# A helical minibinder against a Verrucomicrobiales globin domain

The surface covered by the binder was a largely helical face of a globin domain-containing protein from Verrucomicrobiales. A hydrophobic patch of methionine, isoleucine and leucine side chains lay at its centre, bordered by charged and aromatic residues. The 93-residue minibinder set its third helix along this patch and its first helix against one rim. All structures and outcomes described here came from computational prediction rather than measurement, and real binding may differ.

Target sequence: MMTPQQVHLIRKSFAELASHDHVAALVFYRRLFEIEPALRPLFKTDIEVQAHKLLEMLGILIAMVERPAGLDVELRAMGARHRDYGVTDAHYGMVGEALLAMLAEVLDKRFTPEVRAAWTALYHTVETKMKKGASDAEKAEAAATKV

Starting binder sequence: GELTPEELERKYLEFERRFRERMKREIRRFHRENAGVSEEERARRMQELEEEAFELAHRLSREVFGGDGDPPELRILEFLLVLDTFLFAFAAQ

Each step applied one or more changes to the template, meaning the best design up to that point, and was judged against it.

## The first-helix rim and the hydrophobic centre

Step 1 changed binder Glu9 to Asp and Phe86 to Leu, and the variant was far inferior by the score. In the template, Glu9 on the first helix lay against target Val73 and formed a salt bridge with target Arg76, while Phe86 on the third helix only grazed target Lys53. The variant could not be placed reliably on the target. Both side chains had become smaller, but this step could not separate their effects.

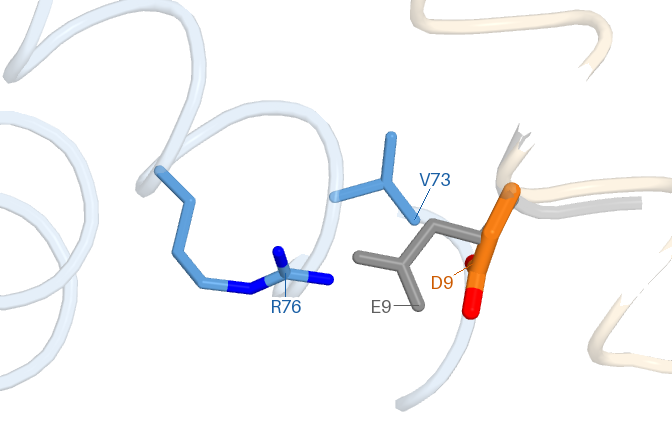
Glu9 to Asp, overlaid on the template's pose, with the old side chain in gray, the new one in orange and target Val73 and Arg76 in blue. Dashes in these pictures mark polar contacts in a single prediction; the text follows the consensus of the predictions, so the two can differ.

In step 2, binder Phe88 to Val also proved far inferior. The phenyl ring, late in the third helix, had rested against target His82 and Tyr85, and the model found no dependable arrangement without it. Valine was probably too short to reach across these two rings.

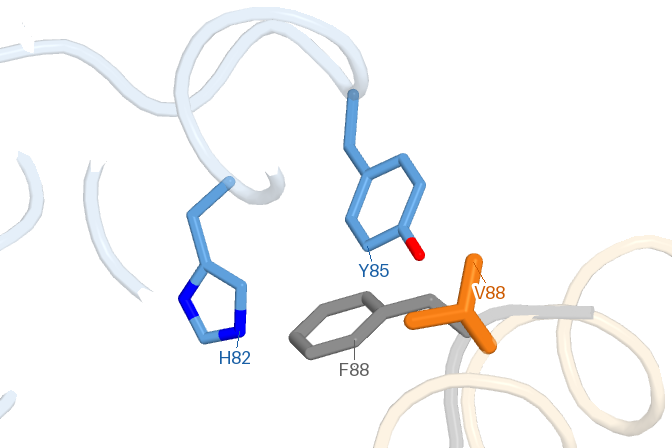
Phe88 to Val, overlaid on the template's pose beside target His82 and Tyr85.

Step 3, binder Ile76 to Met, gave a design far superior by the score. Early in the third helix, isoleucine had contacted target Met64, whereas methionine reached both Met64 and Ile60. Its longer, unbranched chain presumably followed the hydrophobic patch more closely. Although binder Leu77 lost contact with target Gly70, and binder Leu80 with target Glu74, this design became the template.

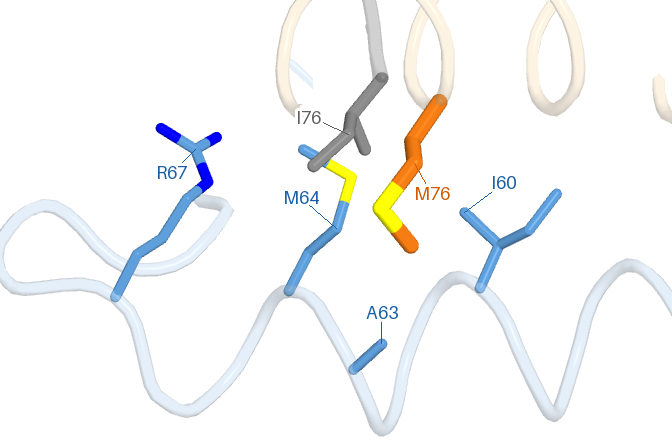
Ile76 to Met among target Ile60, Ala63, Met64 and Arg67.

Changing binder Asp84 to Tyr in step 4 produced a far inferior variant. From the middle of the third helix, the aspartate had touched target Met57 and Met78, formed a salt bridge with target Arg81 and hydrogen-bonded to target His82. With tyrosine, the binder's placement became uncertain. A bulky neutral ring could not supply the charge pairing and may also have crowded the site.

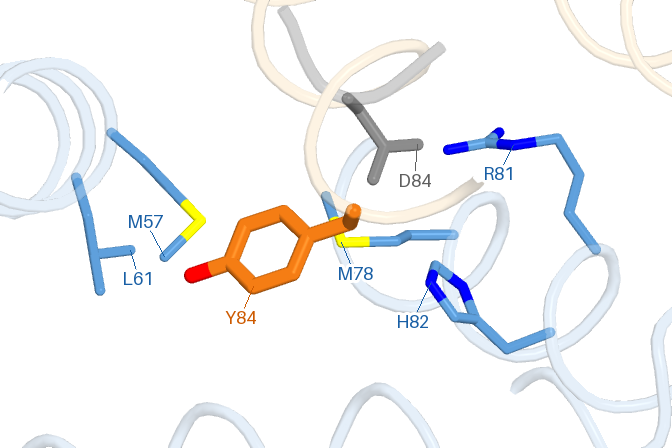
Asp84 to Tyr with target Met57, Leu61, Met78, Arg81 and His82.

Step 5 combined binder Leu80 to Tyr with Phe88 to Ser and was inferior by a wide margin. Leu80 had sat in the hydrophobic centre among target Met57, Ile60, Leu61 and Met78, and Phe88 against target His82 and Tyr85. No trustworthy complex emerged. Burying a larger, hydroxyl-bearing side chain at position 80, removing the ring at 88, or both could have been responsible.

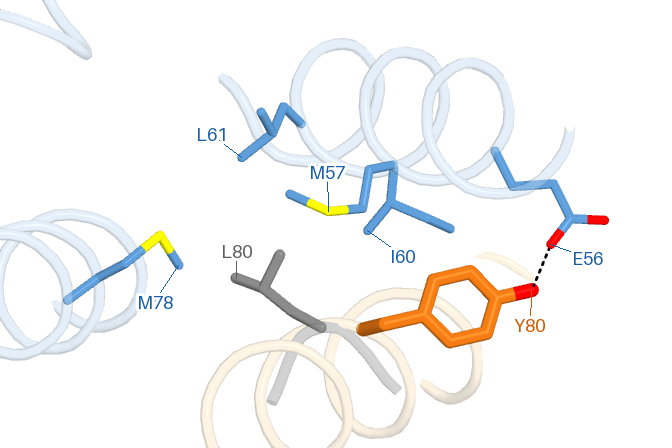
Leu80 to Tyr with target Glu56, Met57, Ile60, Leu61 and Met78.

Binder Glu9 to Ala and Ala43 to Leu, paired in step 6, were far inferior by the score. Alanine removed most of the side chain that had met target Val73 and Arg76, while Ala43, on the second helix, had made no lasting contact with the target. The variant's position was poorly defined. Location made the change at 9 the likelier cause, but neither was tested alone here.

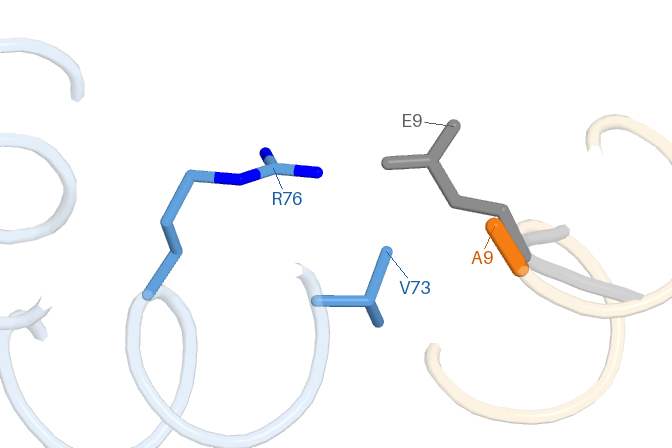
Glu9 to Ala, overlaid on the template's pose beside target Val73 and Arg76.

## The flanks of the central patch

In step 7, binder Leu83 to Val together with Phe88 to Ser was far inferior. Leu83 had lain against target Glu56 and Met57, a little over a helical turn from where Phe88 met target His82 and Tyr85. The model could not dock the variant convincingly. Given step 2, losing the ring may have been enough, which left the effect of Val83 unknown.

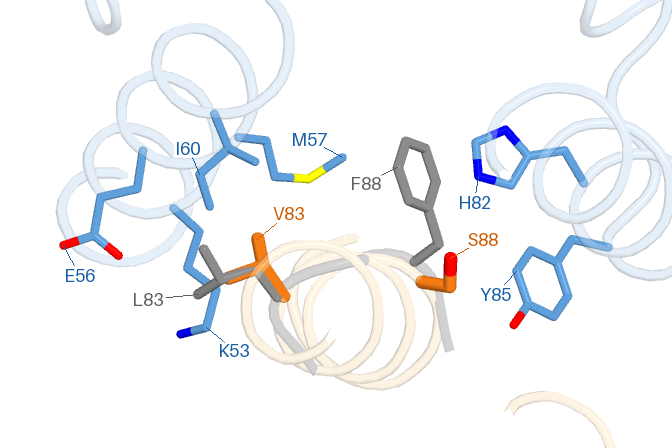
Phe88 to Ser and Leu83 to Val, overlaid on the template's pose with target Lys53, Glu56, Met57, Ile60, His82 and Tyr85.

Step 8 changed binder Phe86 to Tyr, with a far inferior result. Phenylalanine had leaned on target Lys53 in this template, but tyrosine found no steady partner and the binder shifted. Binder Leu80, Asp84 and Leu87 lost contact with target Leu61, Met78 and Leu54, respectively. A single added hydroxyl at the edge thus appeared able to disturb packing at the centre.

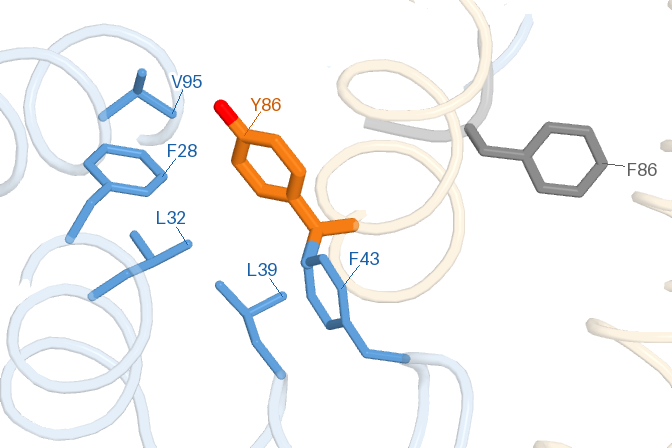
Phe86 to Tyr, with the old binder overlaid on the new pose and target Phe28, Leu32, Leu39, Phe43 and Val95 shown.

Binder Leu13 to Ile, in step 9, was likewise far inferior by the score. Leucine had contacted target Val73 from the first helix, and its isomer yielded no reliable placement. Branching next to the backbone may have suited the helix or its packing less well, although the contact alone did not explain so large an effect.

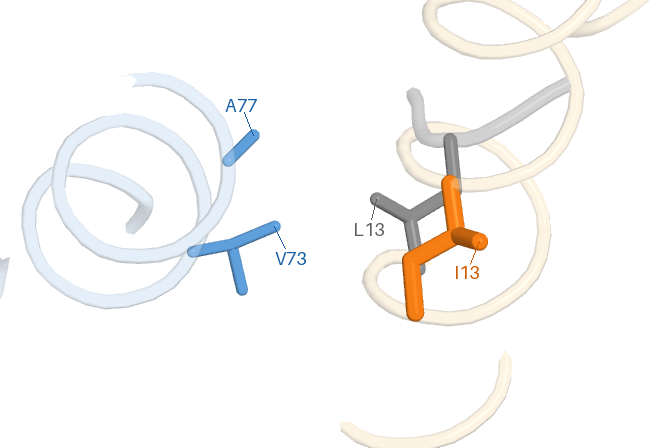
Leu13 to Ile near target Val73 and Ala77.

Step 10 made the binder change Phe86 to Leu on its own, and it was far inferior. The ring that had met target Lys53 was gone, and the complex was no longer predicted with confidence. This change might therefore have sufficed to explain step 1. Together with step 8, it suggested a preference here for a ring without a polar group.

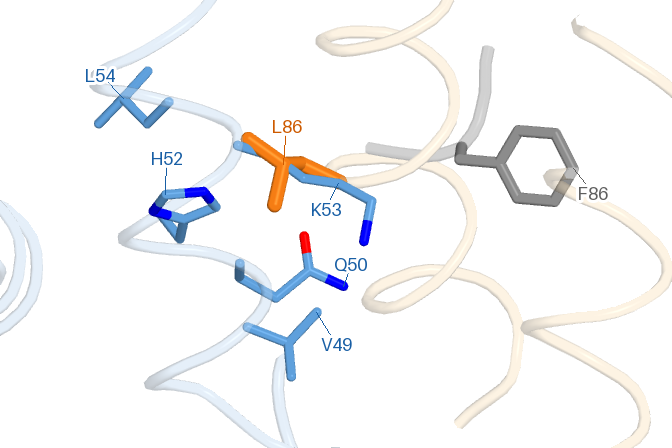
Phe86 to Leu, overlaid on the template's pose with target Val49, Gln50, His52, Lys53 and Leu54.

## The periphery of the interface

With binder Arg20 to Met, step 11 was far superior by the score, and the change was carried forward. Both side chains lay against target Arg81 from the first helix, so methionine plausibly kept the packing while removing a positive charge from beside another. Elsewhere, binder Leu8 gained contact with target Ala69, and binder Tyr12 reached target Ala77 and exchanged its packing against target Glu74 for a hydrogen bond. Binder Leu13 and Leu80 drew away from target Val73 and Met78, respectively.

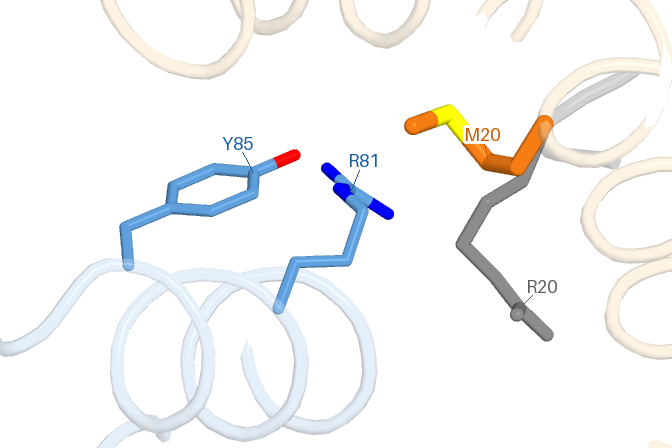
Arg20 to Met beside target Arg81 and Tyr85.

Step 12 introduced binder Pro72 to Glu and Ala92 to Ile, which together were superior and entered the template. Proline had only brushed target Arg67, whereas glutamate formed a salt bridge with it, as did binder Asp70. In the loop after the third helix, Ile92 met target Tyr85 as alanine had, but with a larger nonpolar side chain. Binder Asp84 gained packing against target His82 and binder Phe88 against target Val87, while binder Ala89 parted from target Tyr85. Either change, or both, could have supplied the gain.

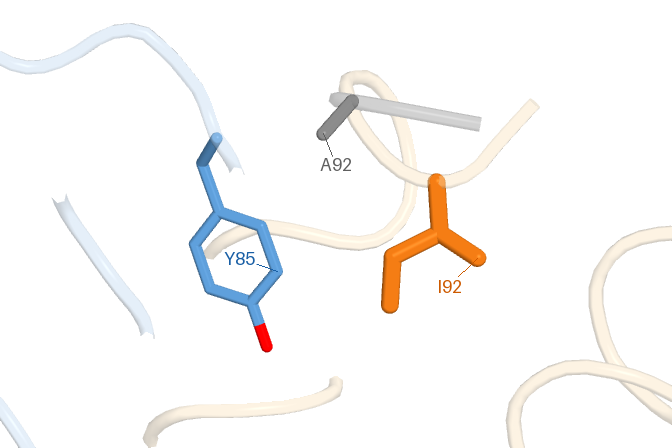
Ala92 to Ile next to target Tyr85.

Binder Ala43 to Leu, alone in step 13, was about equal to the template and was not retained. Neither side chain engaged the target consistently. This pointed to Ala9 as the likelier problem in step 6, although the template had since changed.

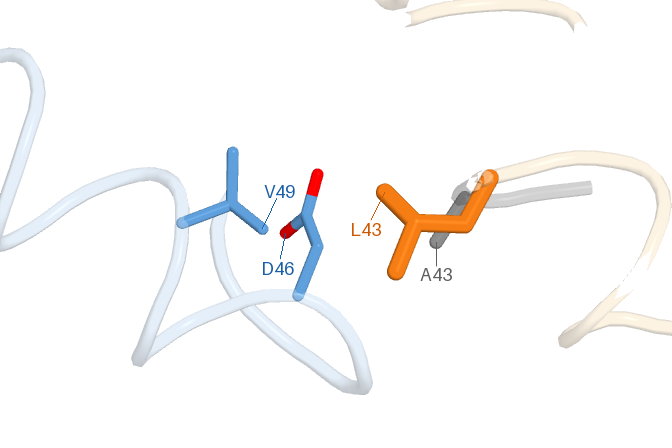
Ala43 to Leu, shown with target Asp46 and Val49.

In step 14, binder Glu9 to Ile left the score essentially unchanged, and glutamate stayed. Isoleucine kept the contact with target Val73 but gave up the salt bridge to target Arg76. Binder Tyr12 and Leu13 regained packing against target Glu74 and Val73, while binder Glu73 lost a hydrogen bond to the backbone of target Gly70 and binder Phe86 left target Lys53. The salt bridge seemed dispensable in this template, perhaps because nonpolar packing compensated.

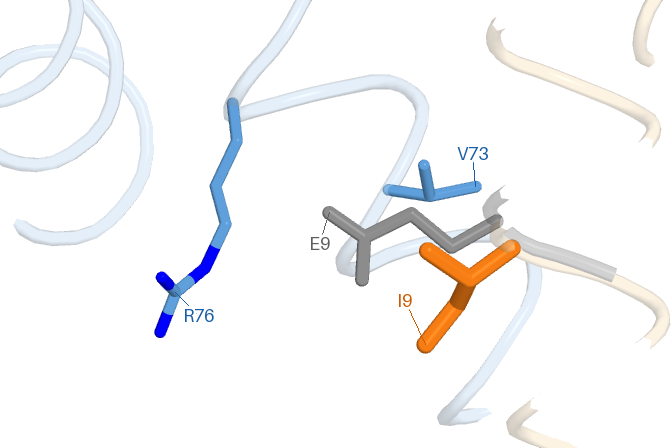
Glu9 to Ile beside target Val73 and Arg76.

## Along the third helix

Step 15, binder Leu87 to Phe, was comparable by the score and was not adopted. Like leucine, phenylalanine touched target Gln50 and Lys53 and kept a backbone hydrogen bond to Gln50. It also reached target Tyr29, Phe43 and Met57, while binder Phe86 lost contact with target Lys53. The wider reach brought no net advantage.

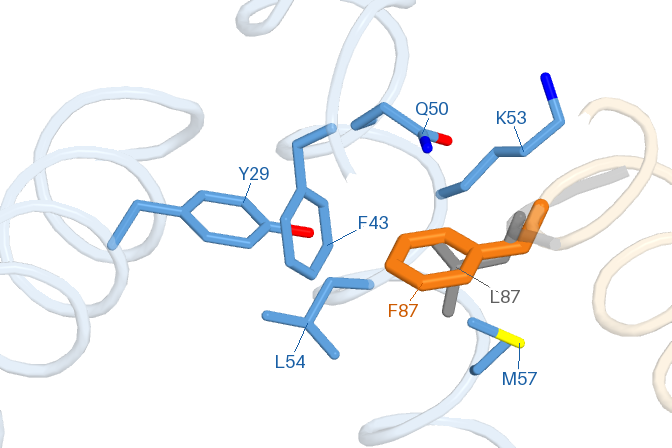
Leu87 to Phe among target Tyr29, Phe43, Gln50, Lys53, Leu54 and Met57.

Binder Phe79 to Val and Phe90 to Asp came out roughly level with the template in step 16, and neither was kept. Valine preserved the contact with target Ile60. At position 90, packing against target Leu42 and Phe43 gave way to contact with target Lys44 and hydrogen bonds to the backbone and side chain of target Thr45. These polar interactions may have offset the lost hydrophobic ones.

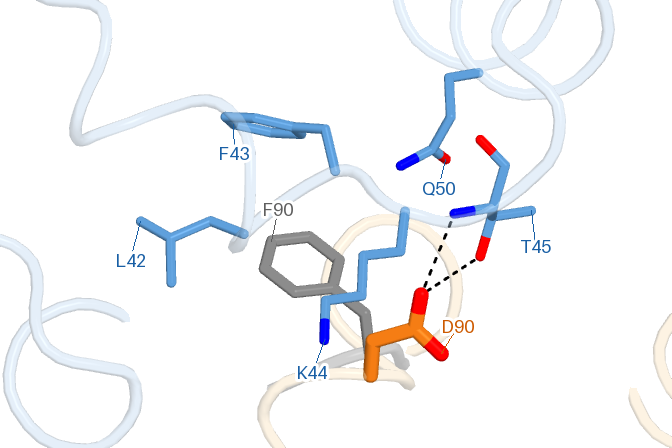
Phe90 to Asp with target Leu42, Phe43, Lys44, Thr45 and Gln50.

Step 17 paired binder Ala43 to Glu with Leu87 to Met and was on a par with the template, which remained in place. Glu43 came just within reach of target Asp46. Met87 kept the backbone hydrogen bond to target Gln50 and the contact with target Lys53, but traded packing on Gln50 for target Leu54 and Met57. Binder Phe86 and Phe88 lost target Lys53 and Val87, respectively, so gains and losses may have cancelled.

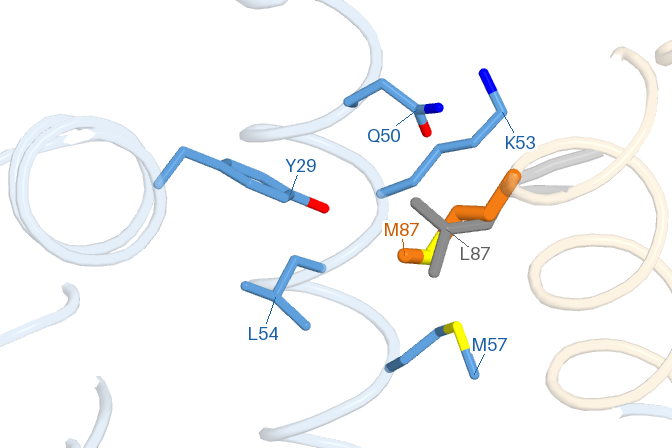
Leu87 to Met among target Tyr29, Gln50, Lys53, Leu54 and Met57.

Binder Leu81 to Ile, in step 18, made no appreciable difference to the score, and leucine was kept. Both isomers rested against target Arg81, which suggested that the position of the branch mattered little here.

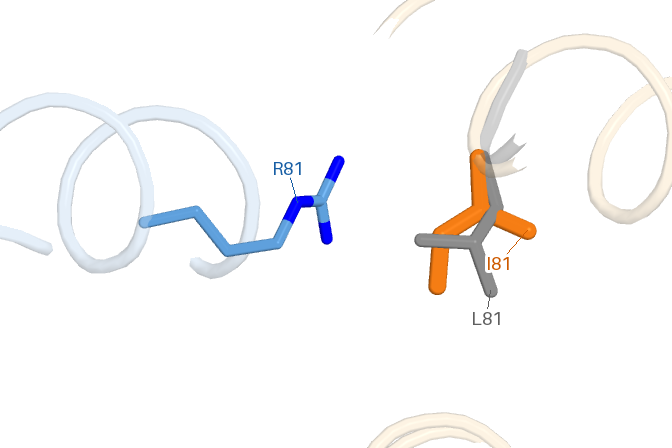
Leu81 to Ile beside target Arg81.

## The whole interface

The best design was that of step 12, which carried Arg20 to Met, Pro72 to Glu, Ile76 to Met and Ala92 to Ile. It was far superior to the start by the score, and its interface was predicted with confidence.

Final binder sequence: GELTPEELERKYLEFERRFMERMKREIRRFHRENAGVSEEERARRMQELEEEAFELAHRLSREVFGGDGDPEELRMLEFLLVLDTFLFAFAIQ

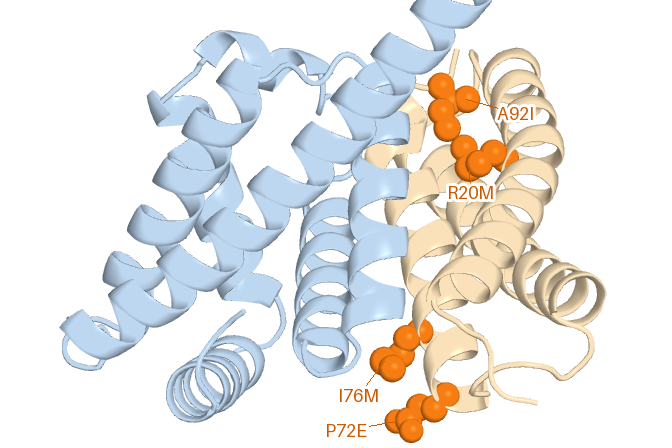
The final complex, with the target in pale blue, the binder in pale orange and the side chains that differ from the start as orange spheres.

The predictions favored a third helix with a flexible methionine at binder position 76 against target Ile60 and Met64, a small acidic residue at 84 facing target Arg81 and His82, and an aromatic ring at 88 against target His82 and Tyr85. Binder Leu80 and Leu83 completed the central packing, although neither was varied alone. On the first helix, methionine was preferred to arginine at position 20, beside target Arg81. An acid at binder position 72, near target Arg67, and a larger hydrophobic residue at 92, near target Tyr85, were favored as a pair.

In the best design, binder position 87 accepted other large nonpolar residues, 9 and 81 accepted isoleucine, and 43 mattered little, while Val79 and Asp90 were tolerated together. The predictions argued against small side chains at binder position 88, tyrosine at 84, leucine or tyrosine in place of Phe86, and isoleucine at 13. Less certainly, because they were tested only alongside other changes, tyrosine at 80 and alanine or aspartate at 9 were also best avoided.